# Minibinder design against a DUF1398 domain-containing protein

The target was a DUF1398 domain-containing protein from Alphaproteobacteria.

Target sequence: MTEEQKAVALACLRGAEDDSIAFPDGVGRLLAAGFERYAIDYARATAFYYLPSGESVELSANRIDAVIGERLDVIALRAAITEAQANGPDYSYARFSMKAMTAGCAGYLVSFSGRRALYWGRTGETHVEHFPD

Starting binder: SSLKALMAILRDLYQYYKSLAKKIKEVEATLKKVEKKLAKVKSSGGGKSDDSKEEEAALEARIKFLKRKLARLYARQKETAQEMIEVMRKMQ

Backbone model:
């Protein structure tokens, strides 16, 4: 993995965390750099960015000050996802993450090739959110 | 870097710059509306009821949040403009 690719991953992570990069723009930049997917682990405060080759980079993410709920509440999680998709002026990635964690989300994976996000909980419960057509 | 590669980078930076400008306008407009609402609550409520104090505190917190978000957006737009200038310099 090139240093340029690592720099793109870091810029997209920081831009998402400071609300300066909208999700579609971040996806576009990561795709252009050759990434196929990324993942977030809330308990470890870590993000992982993957190339199709299997190469990856691990980046420190901002720690979210919230407890991860014991079970996955899909209704509450989907409400948080809908707010994130709307990307209104009052939206922040930190607020989304707090709501997702409270709803029992321990982490998620965004696959560009699969055009979906997979959210997982502490029990192994999952929710898949497909990209719009 | 080839000229073609530099042109593609510059195009992507410009699209991002425009998306930031759009988001900045949205946040600025919302901030202005919330500030007006706070002014009205302060002038009519007189600050005496618990409900009025709670509404003022909520609006003040919302304004603080929007101002911090706007500051980050301005900083990112400046950085993006600087990146565009550097790419254009390499194209010479």
């Amino acid at each position: 993995m090139t240093e340029e690719q690592k720099a793109v991953a870091l810029a997209c992570l920081r831009g998402a965390e400071d609300d300066s990069i909208a999700f579609p723009d971040g996806v576009g930049r990561l795709l252009a750099a050759g990434f196929e997917r990324y993942a977030i682990d809330y308990a470890r405060a870590t993000a992982f960015y993957y190339l199709p080759s299997g190469e990856s980079v691990e980046l420190s993410a901002n720690r979210i000050d919230a407890v991860i709920g014991e079970r996955l509440d899909v209704i509450a999680l989907r409400a948080a996802i809908t707010e994130a998709q709307a990307n209104g002026p009052d939206y922040s990635y930190a607020r989304f993450s707090m709501k997702a964690m409270t709803a029992g989300c321990a982490g998620y994976l965004v696959s560009f090739s699969g055009r979906r996000a997979l959210y997982w909980g502490r029990t192994g419960e999952t929710h898949v959110e497909h990209f719009p057509d | 870097s080839s000229l073609k590669a530099l042109m593609a980078i510059l195009r992507d930076l410009y699209q991002y710059y425009k998306s930031l400008a759009k988001k900045i306008k949205e946040v600025e407009a919302t901030l202005k509306k919330v500030e007006k609402k706070l002014a009205k609550v302060k002038s009519s409520g007189g600050g005496k009821s618990d409900d009025s104090k709670e509404e003022e505190a909520a609006l003040e917190a919302r304004i603080k949040f929007l101002k911090r978000k706007l500051a980050r957006l301005y900083a990112r737009q400046k950085e993006t403009a600087q990146e565009m200038i550097e790419v254009m310099r390499k194209m010479q």

All structures and binding effects described here were computed, and none was measured.

Round 1. A8G+K23R was predicted to improve binding and became the incumbent. In the binder's first helix, K23 had hydrogen bonded to the backbone of target N87, whereas the arginine reached the backbone of target D19. Position 8 made no lasting contact before or after. Binder R76 also settled against target I21, while binder Y16, K69 and L73 lost some packing. The new hydrogen bond may have helped, but the two swaps were not separated.

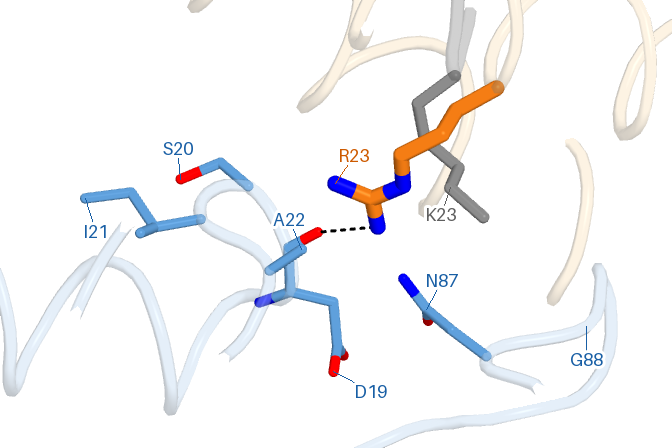
K23R near target D19, S20 and N87, with the old side chain in gray, the new one in orange and target residues in blue. Throughout, dashed lines are the polar contacts of just the one model drawn; the description keeps to bonds found in a majority of the models.

Round 2. I9V+S19D came out behind the incumbent in the prediction. Binder position 9 stayed clear of the target with either side chain. Binder S19 had grazed target D25, and the aspartate lost even that contact. An acid facing another acid, with no positive partner, could have been unfavorable, though the contacts explained little.

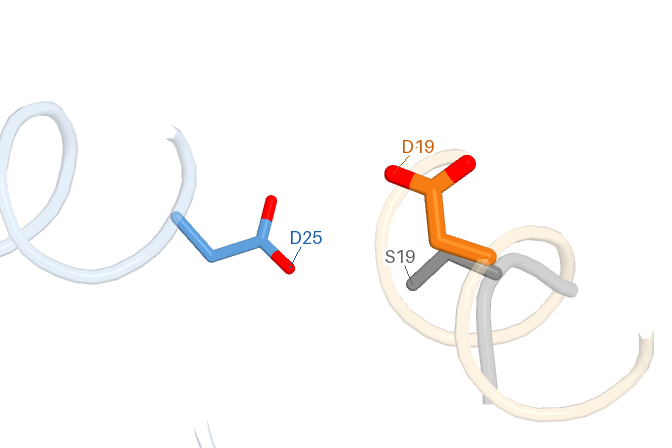
The binder's S19D swap with target D25.

Round 3. With F65H+L66R, the binder was far less likely to bind, by the model, and could not be placed reliably. In its second helix, F65 had rested against target D90, S92 and R95, and L66 against target P89. Both hydrophobic side chains became more polar, which probably weakened the packing on this patch.

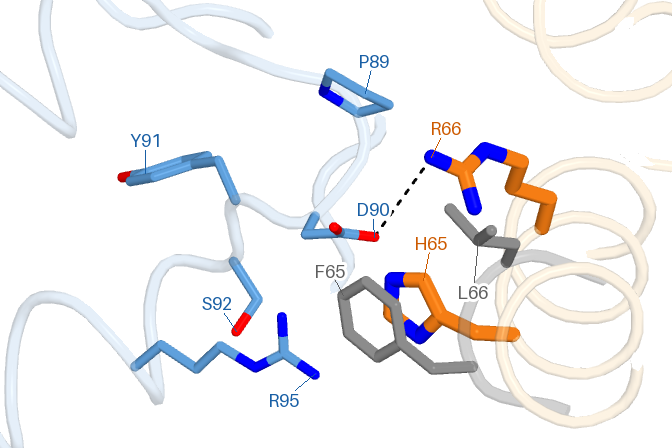
F65H+L66R beside target P89, D90, S92 and R95.

Round 4. The calculation strongly disfavored E26Y+K69I and gave no dependable binding arrangement. Binder K69, in the second helix, had hydrogen bonded to the backbone of target G88, P89 and Y91. A lysine's ammonium group suits such a cluster of carbonyl oxygens, while an isoleucine side chain cannot donate to them. Binder E26 had only brushed target P89, so the lysine seemed the greater loss, although the bulky tyrosine may have contributed.

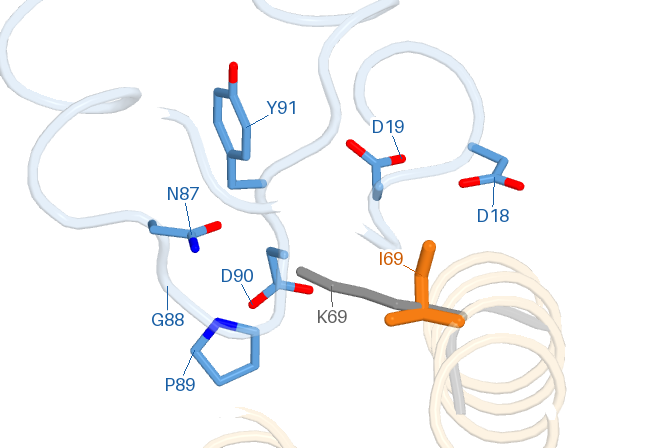
K69I near target G88, P89 and Y91, with the variant overlaid on the earlier design's pose.

Round 5. R23S+L66Q was predicted to bind much worse, and its position on the target was uncertain. Serine was probably too short to keep binder R23's hydrogen bond to the backbone of target D19. Glutamine put a polar amide where binder L66 had covered the ring of target P89. Either change could have been responsible.

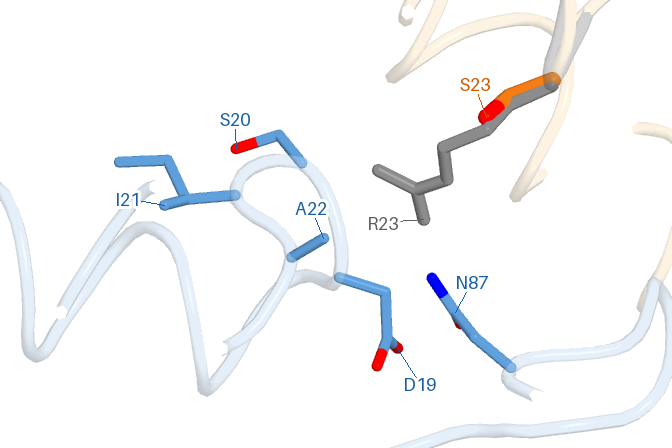
R23S near target D19, S20 and N87, with the variant superimposed on the earlier design's pose.

Round 6. R23K+F65L fell far behind in the prediction, with no trustworthy placement. The first swap restored the starting lysine in place of the arginine that bonded to the backbone of target D19. The second kept binder position 65 hydrophobic but removed the flat ring lying against target D90, S92 and R95. Since lysine had supported an interface in the starting design, the missing ring was the likelier cause.

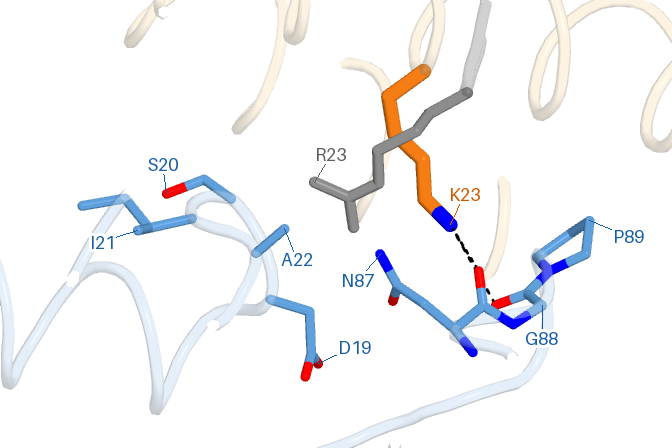
R23K with target D19, S20, N87 and P89.

Round 7. L20K+R23Q was predicted to impair binding. Binder L20 had made only faint contact with target S20, and the lysine gained a hydrogen bond to that residue's backbone. The binder's new Q23, however, merely skimmed target D19 and N87. The added bond apparently did not make up for the one that arginine had supplied, or for its length.

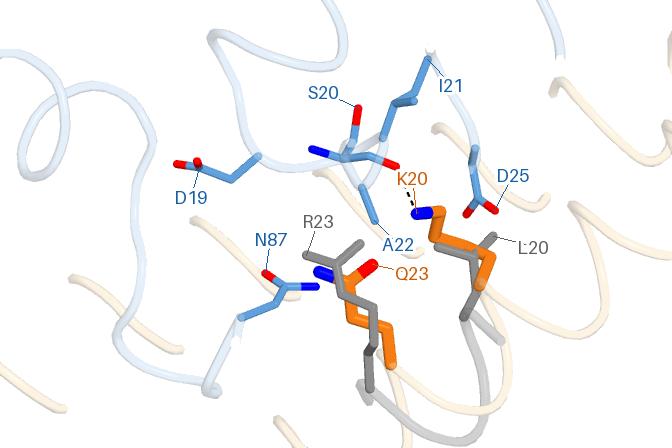
L20K+R23Q beside target D19, S20 and N87.

Round 8. Y16N+R76K was disfavored by the calculation. Binder Y16, in the first helix, had hydrogen bonded to the backbone of target S20 and lain against target D25 and R29, whereas the small asparagine hardly reached R29. In the binder's second helix, K76 kept the arginine's packing on target S20 but lost the hydrogen bond to it and the contact with target I21. Its positive charge still sat near target R29. Both swaps thus thinned the interface without relieving that likely repulsion.

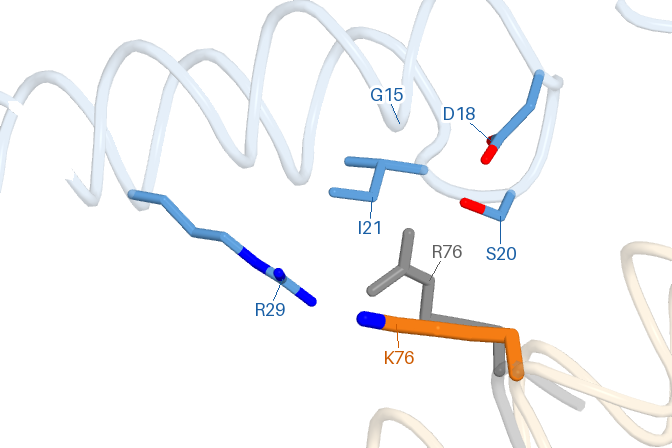
R76K near target S20, I21 and R29.

Round 9. E26L+K69E left the binder much less likely to bind, by the model, and no credible complex emerged. Binder position 26 had been marginal to the interface. At binder position 69, glutamate brought a negative charge to the backbone of target G88, P89 and Y91, close to acidic target D19. As in round 4, the lost lysine hydrogen bonds were a plausible explanation, though position 26 had again changed too.

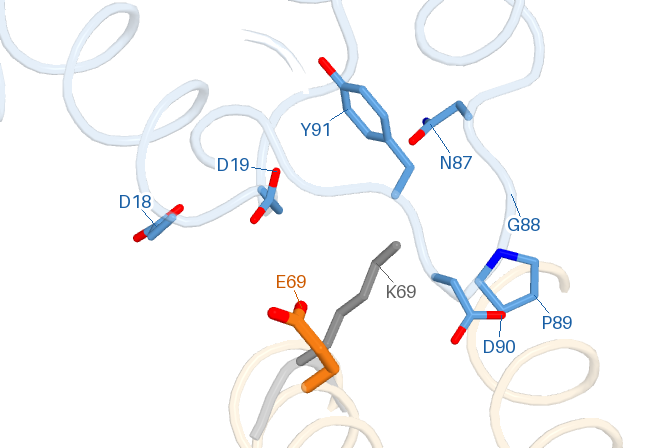
K69E near target D19, G88, P89 and Y91, with the variant laid over the earlier design's pose.

Round 10. Binding was predicted to be far worse for S19D+R76H, which the model could not dock with confidence. Binder R76 had hydrogen bonded to target S20 and packed against it and target I21. Histidine, shorter and mostly uncharged, may have been unable to do the same. The accompanying aspartate had also been part of the setback in round 2.

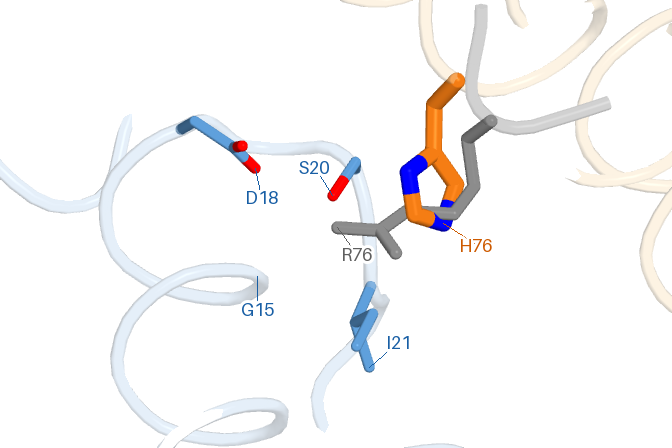
R76H with target D18, S20 and I21.

Round 11. I9V+D12V came out far ahead in the prediction and became the incumbent, carrying A8G+K23R with it. Neither position in the binder's first helix had held a contact before. The binder now shifted, placing V9 against target E3 and A7, and V12 against target E4, A7 and V8. Binder R11 gained a salt bridge with target E4, and binder Q15 met target R29. Binder Y16 moved onto target A11, giving up its bond to target S20 and its contact with target D25, while binder V27 left target P89.

Replacing an acid with valine probably let the helix lie on the small hydrophobic side chains of the target helix without approaching target E4 with a like charge. I9V had made no contact in round 2, which pointed to D12V, but that swap was never tested alone.

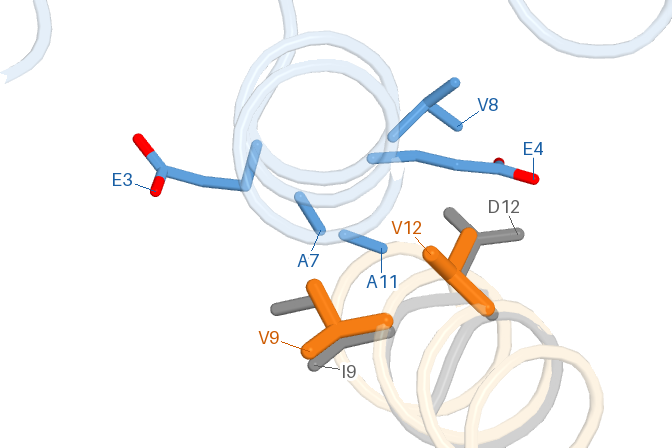
I9V+D12V against target E3, E4, A7 and V8, with the old binder overlaid on the new pose.

Round 12. S19D+E26Q left predicted binding about the same, so the incumbent stayed. In the shifted pose, binder S19 touched target S20 and hydrogen bonded to target R29. The aspartate turned that bond into a salt bridge and added contact with target I21, but it also sat near acidic target D25, and binder V12 lost touch with target E4. These effects may have canceled. Binder position 26 was out of contact with either side chain.

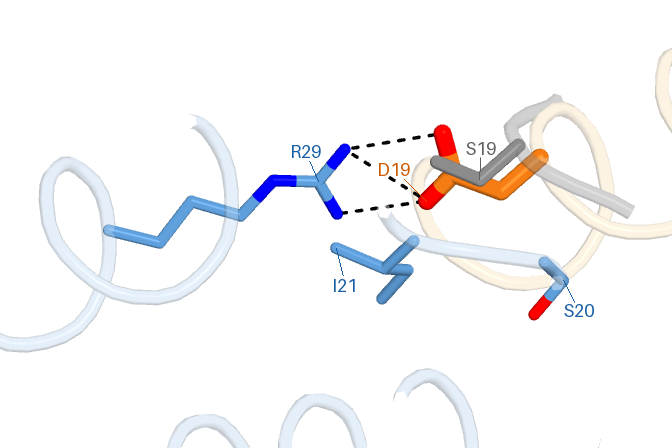
The binder's S19D swap beside target S20, I21 and R29.

Round 13. S19D+K48G came out level in the prediction and was not kept. Binder position 48 lay in a loop and did not engage the target. The aspartate again paired with target R29 and packed against target S20 and I21, while binder V12 again lost target E4. Together with round 12, this suggested that the acid was tolerated once it had a positive partner, but offered no net gain over serine.

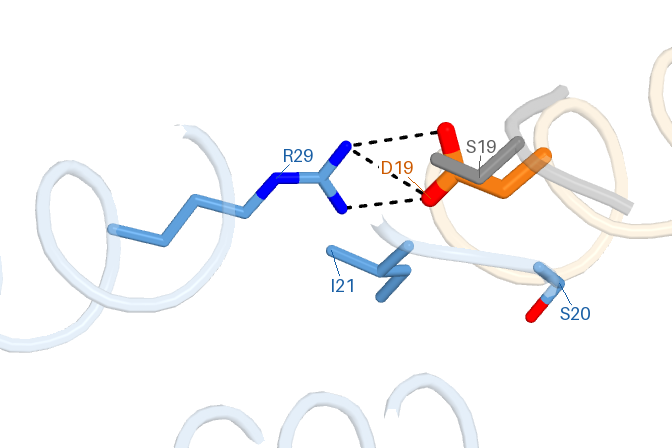
S19D in the binder, with target S20, I21 and R29.

Round 14. Y16N+E83D was strongly disfavored by the calculation. Binder Y16 had packed against target A11, R14 and I21 and hydrogen bonded to target D18, but asparagine made only glancing contacts. In the binder's second helix, shortening E83 to aspartate broke its salt bridge with target R14. Binder V12 also lost target E4, and a new salt bridge from binder R76 to target D18 did not compensate. Both replacements appeared too short to reach the old partners.

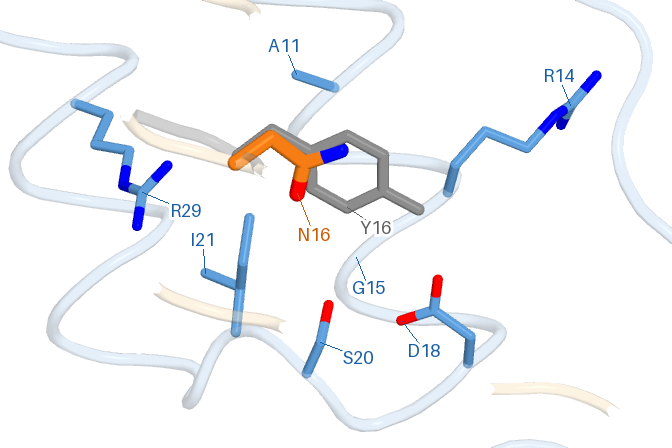
Y16N among target A11, R14, D18 and I21.

Round 15. R23K+G46S made no real difference to predicted binding, and the incumbent remained. The lysine lost the hydrogen bond to the backbone of target D19 but still lay along target D19 and S20. Binder loop position 46 made no contact before or after. In this pose a long, positive side chain seemed sufficient at binder position 23, even without that bond.

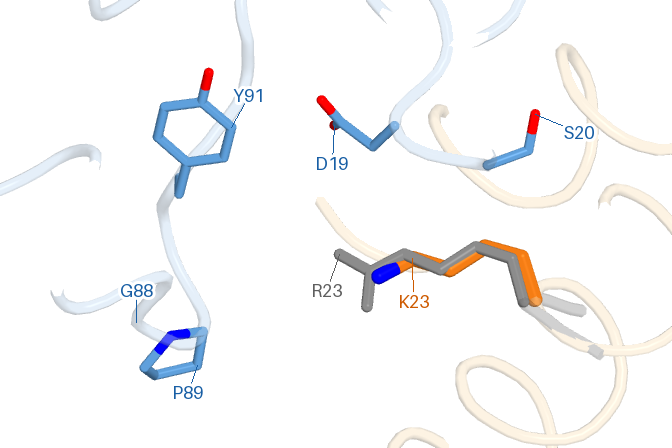
R23K alongside target D19 and S20.

Round 16. R23E+K69R was predicted to impair binding severely, leaving no reliable pose. Glutamate at binder position 23 put a negative charge where arginine had lain against acidic target D19. Binder K69 had formed a salt bridge with that same aspartate and a hydrogen bond to the backbone of target Y91. Arginine preserved the charge, but its broader tip may not have fitted. Repulsion, crowding or both could have been the cause.

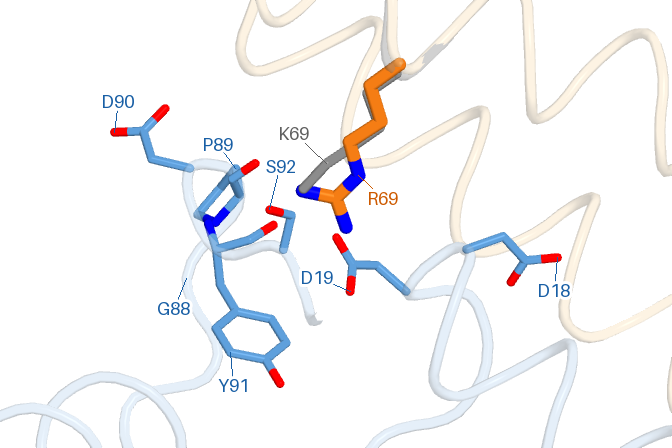
K69R near target D19 and Y91, with the variant placed on the earlier design's pose.

The best design overall was the one from round 11, with A8G+I9V+D12V+K23R relative to the start. It was predicted to bind far better than the starting binder, and its interface was modelled with confidence.

Final binder: SSLKALMGVLRVLYQYYKSLAKRIKEVEATLKKVEKKLAKVKSSGGGKSDDSKEEEAALEARIKFLKRKLARLYARQKETAQEMIEVMRKMQ

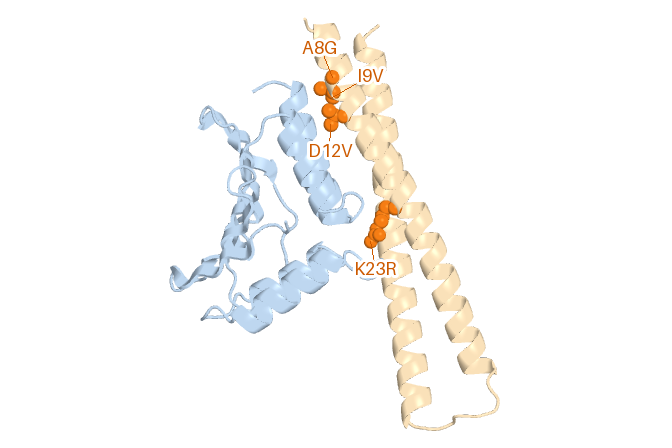
The whole final complex, with the target in pale blue, the binder in pale orange and side chains that differ from the start as orange spheres.

The predictions favored small hydrophobic side chains at binder positions 9 and 12, against the target helix around A7 and V8, and a large aromatic at binder position 16, between target A11, R14, D18 and I21. Around target D19 they favored positive binder residues: arginine or lysine at 23, and lysine at 69, where it also bonded to the loop backbone. Binder F65 covered target D90, S92 and R95, and binder R11, R62 and E83 formed salt bridges with target E4, D90 and R14, respectively. Binder position 19 accepted serine or aspartate when target R29 was within reach.

Because swaps came in pairs, the changes to avoid were less certain. The calculation disfavored variants that placed acids near target D19, shortened binder Y16 or E83, made binder L66 polar, or replaced binder F65, K69 or R76, even with similar residues.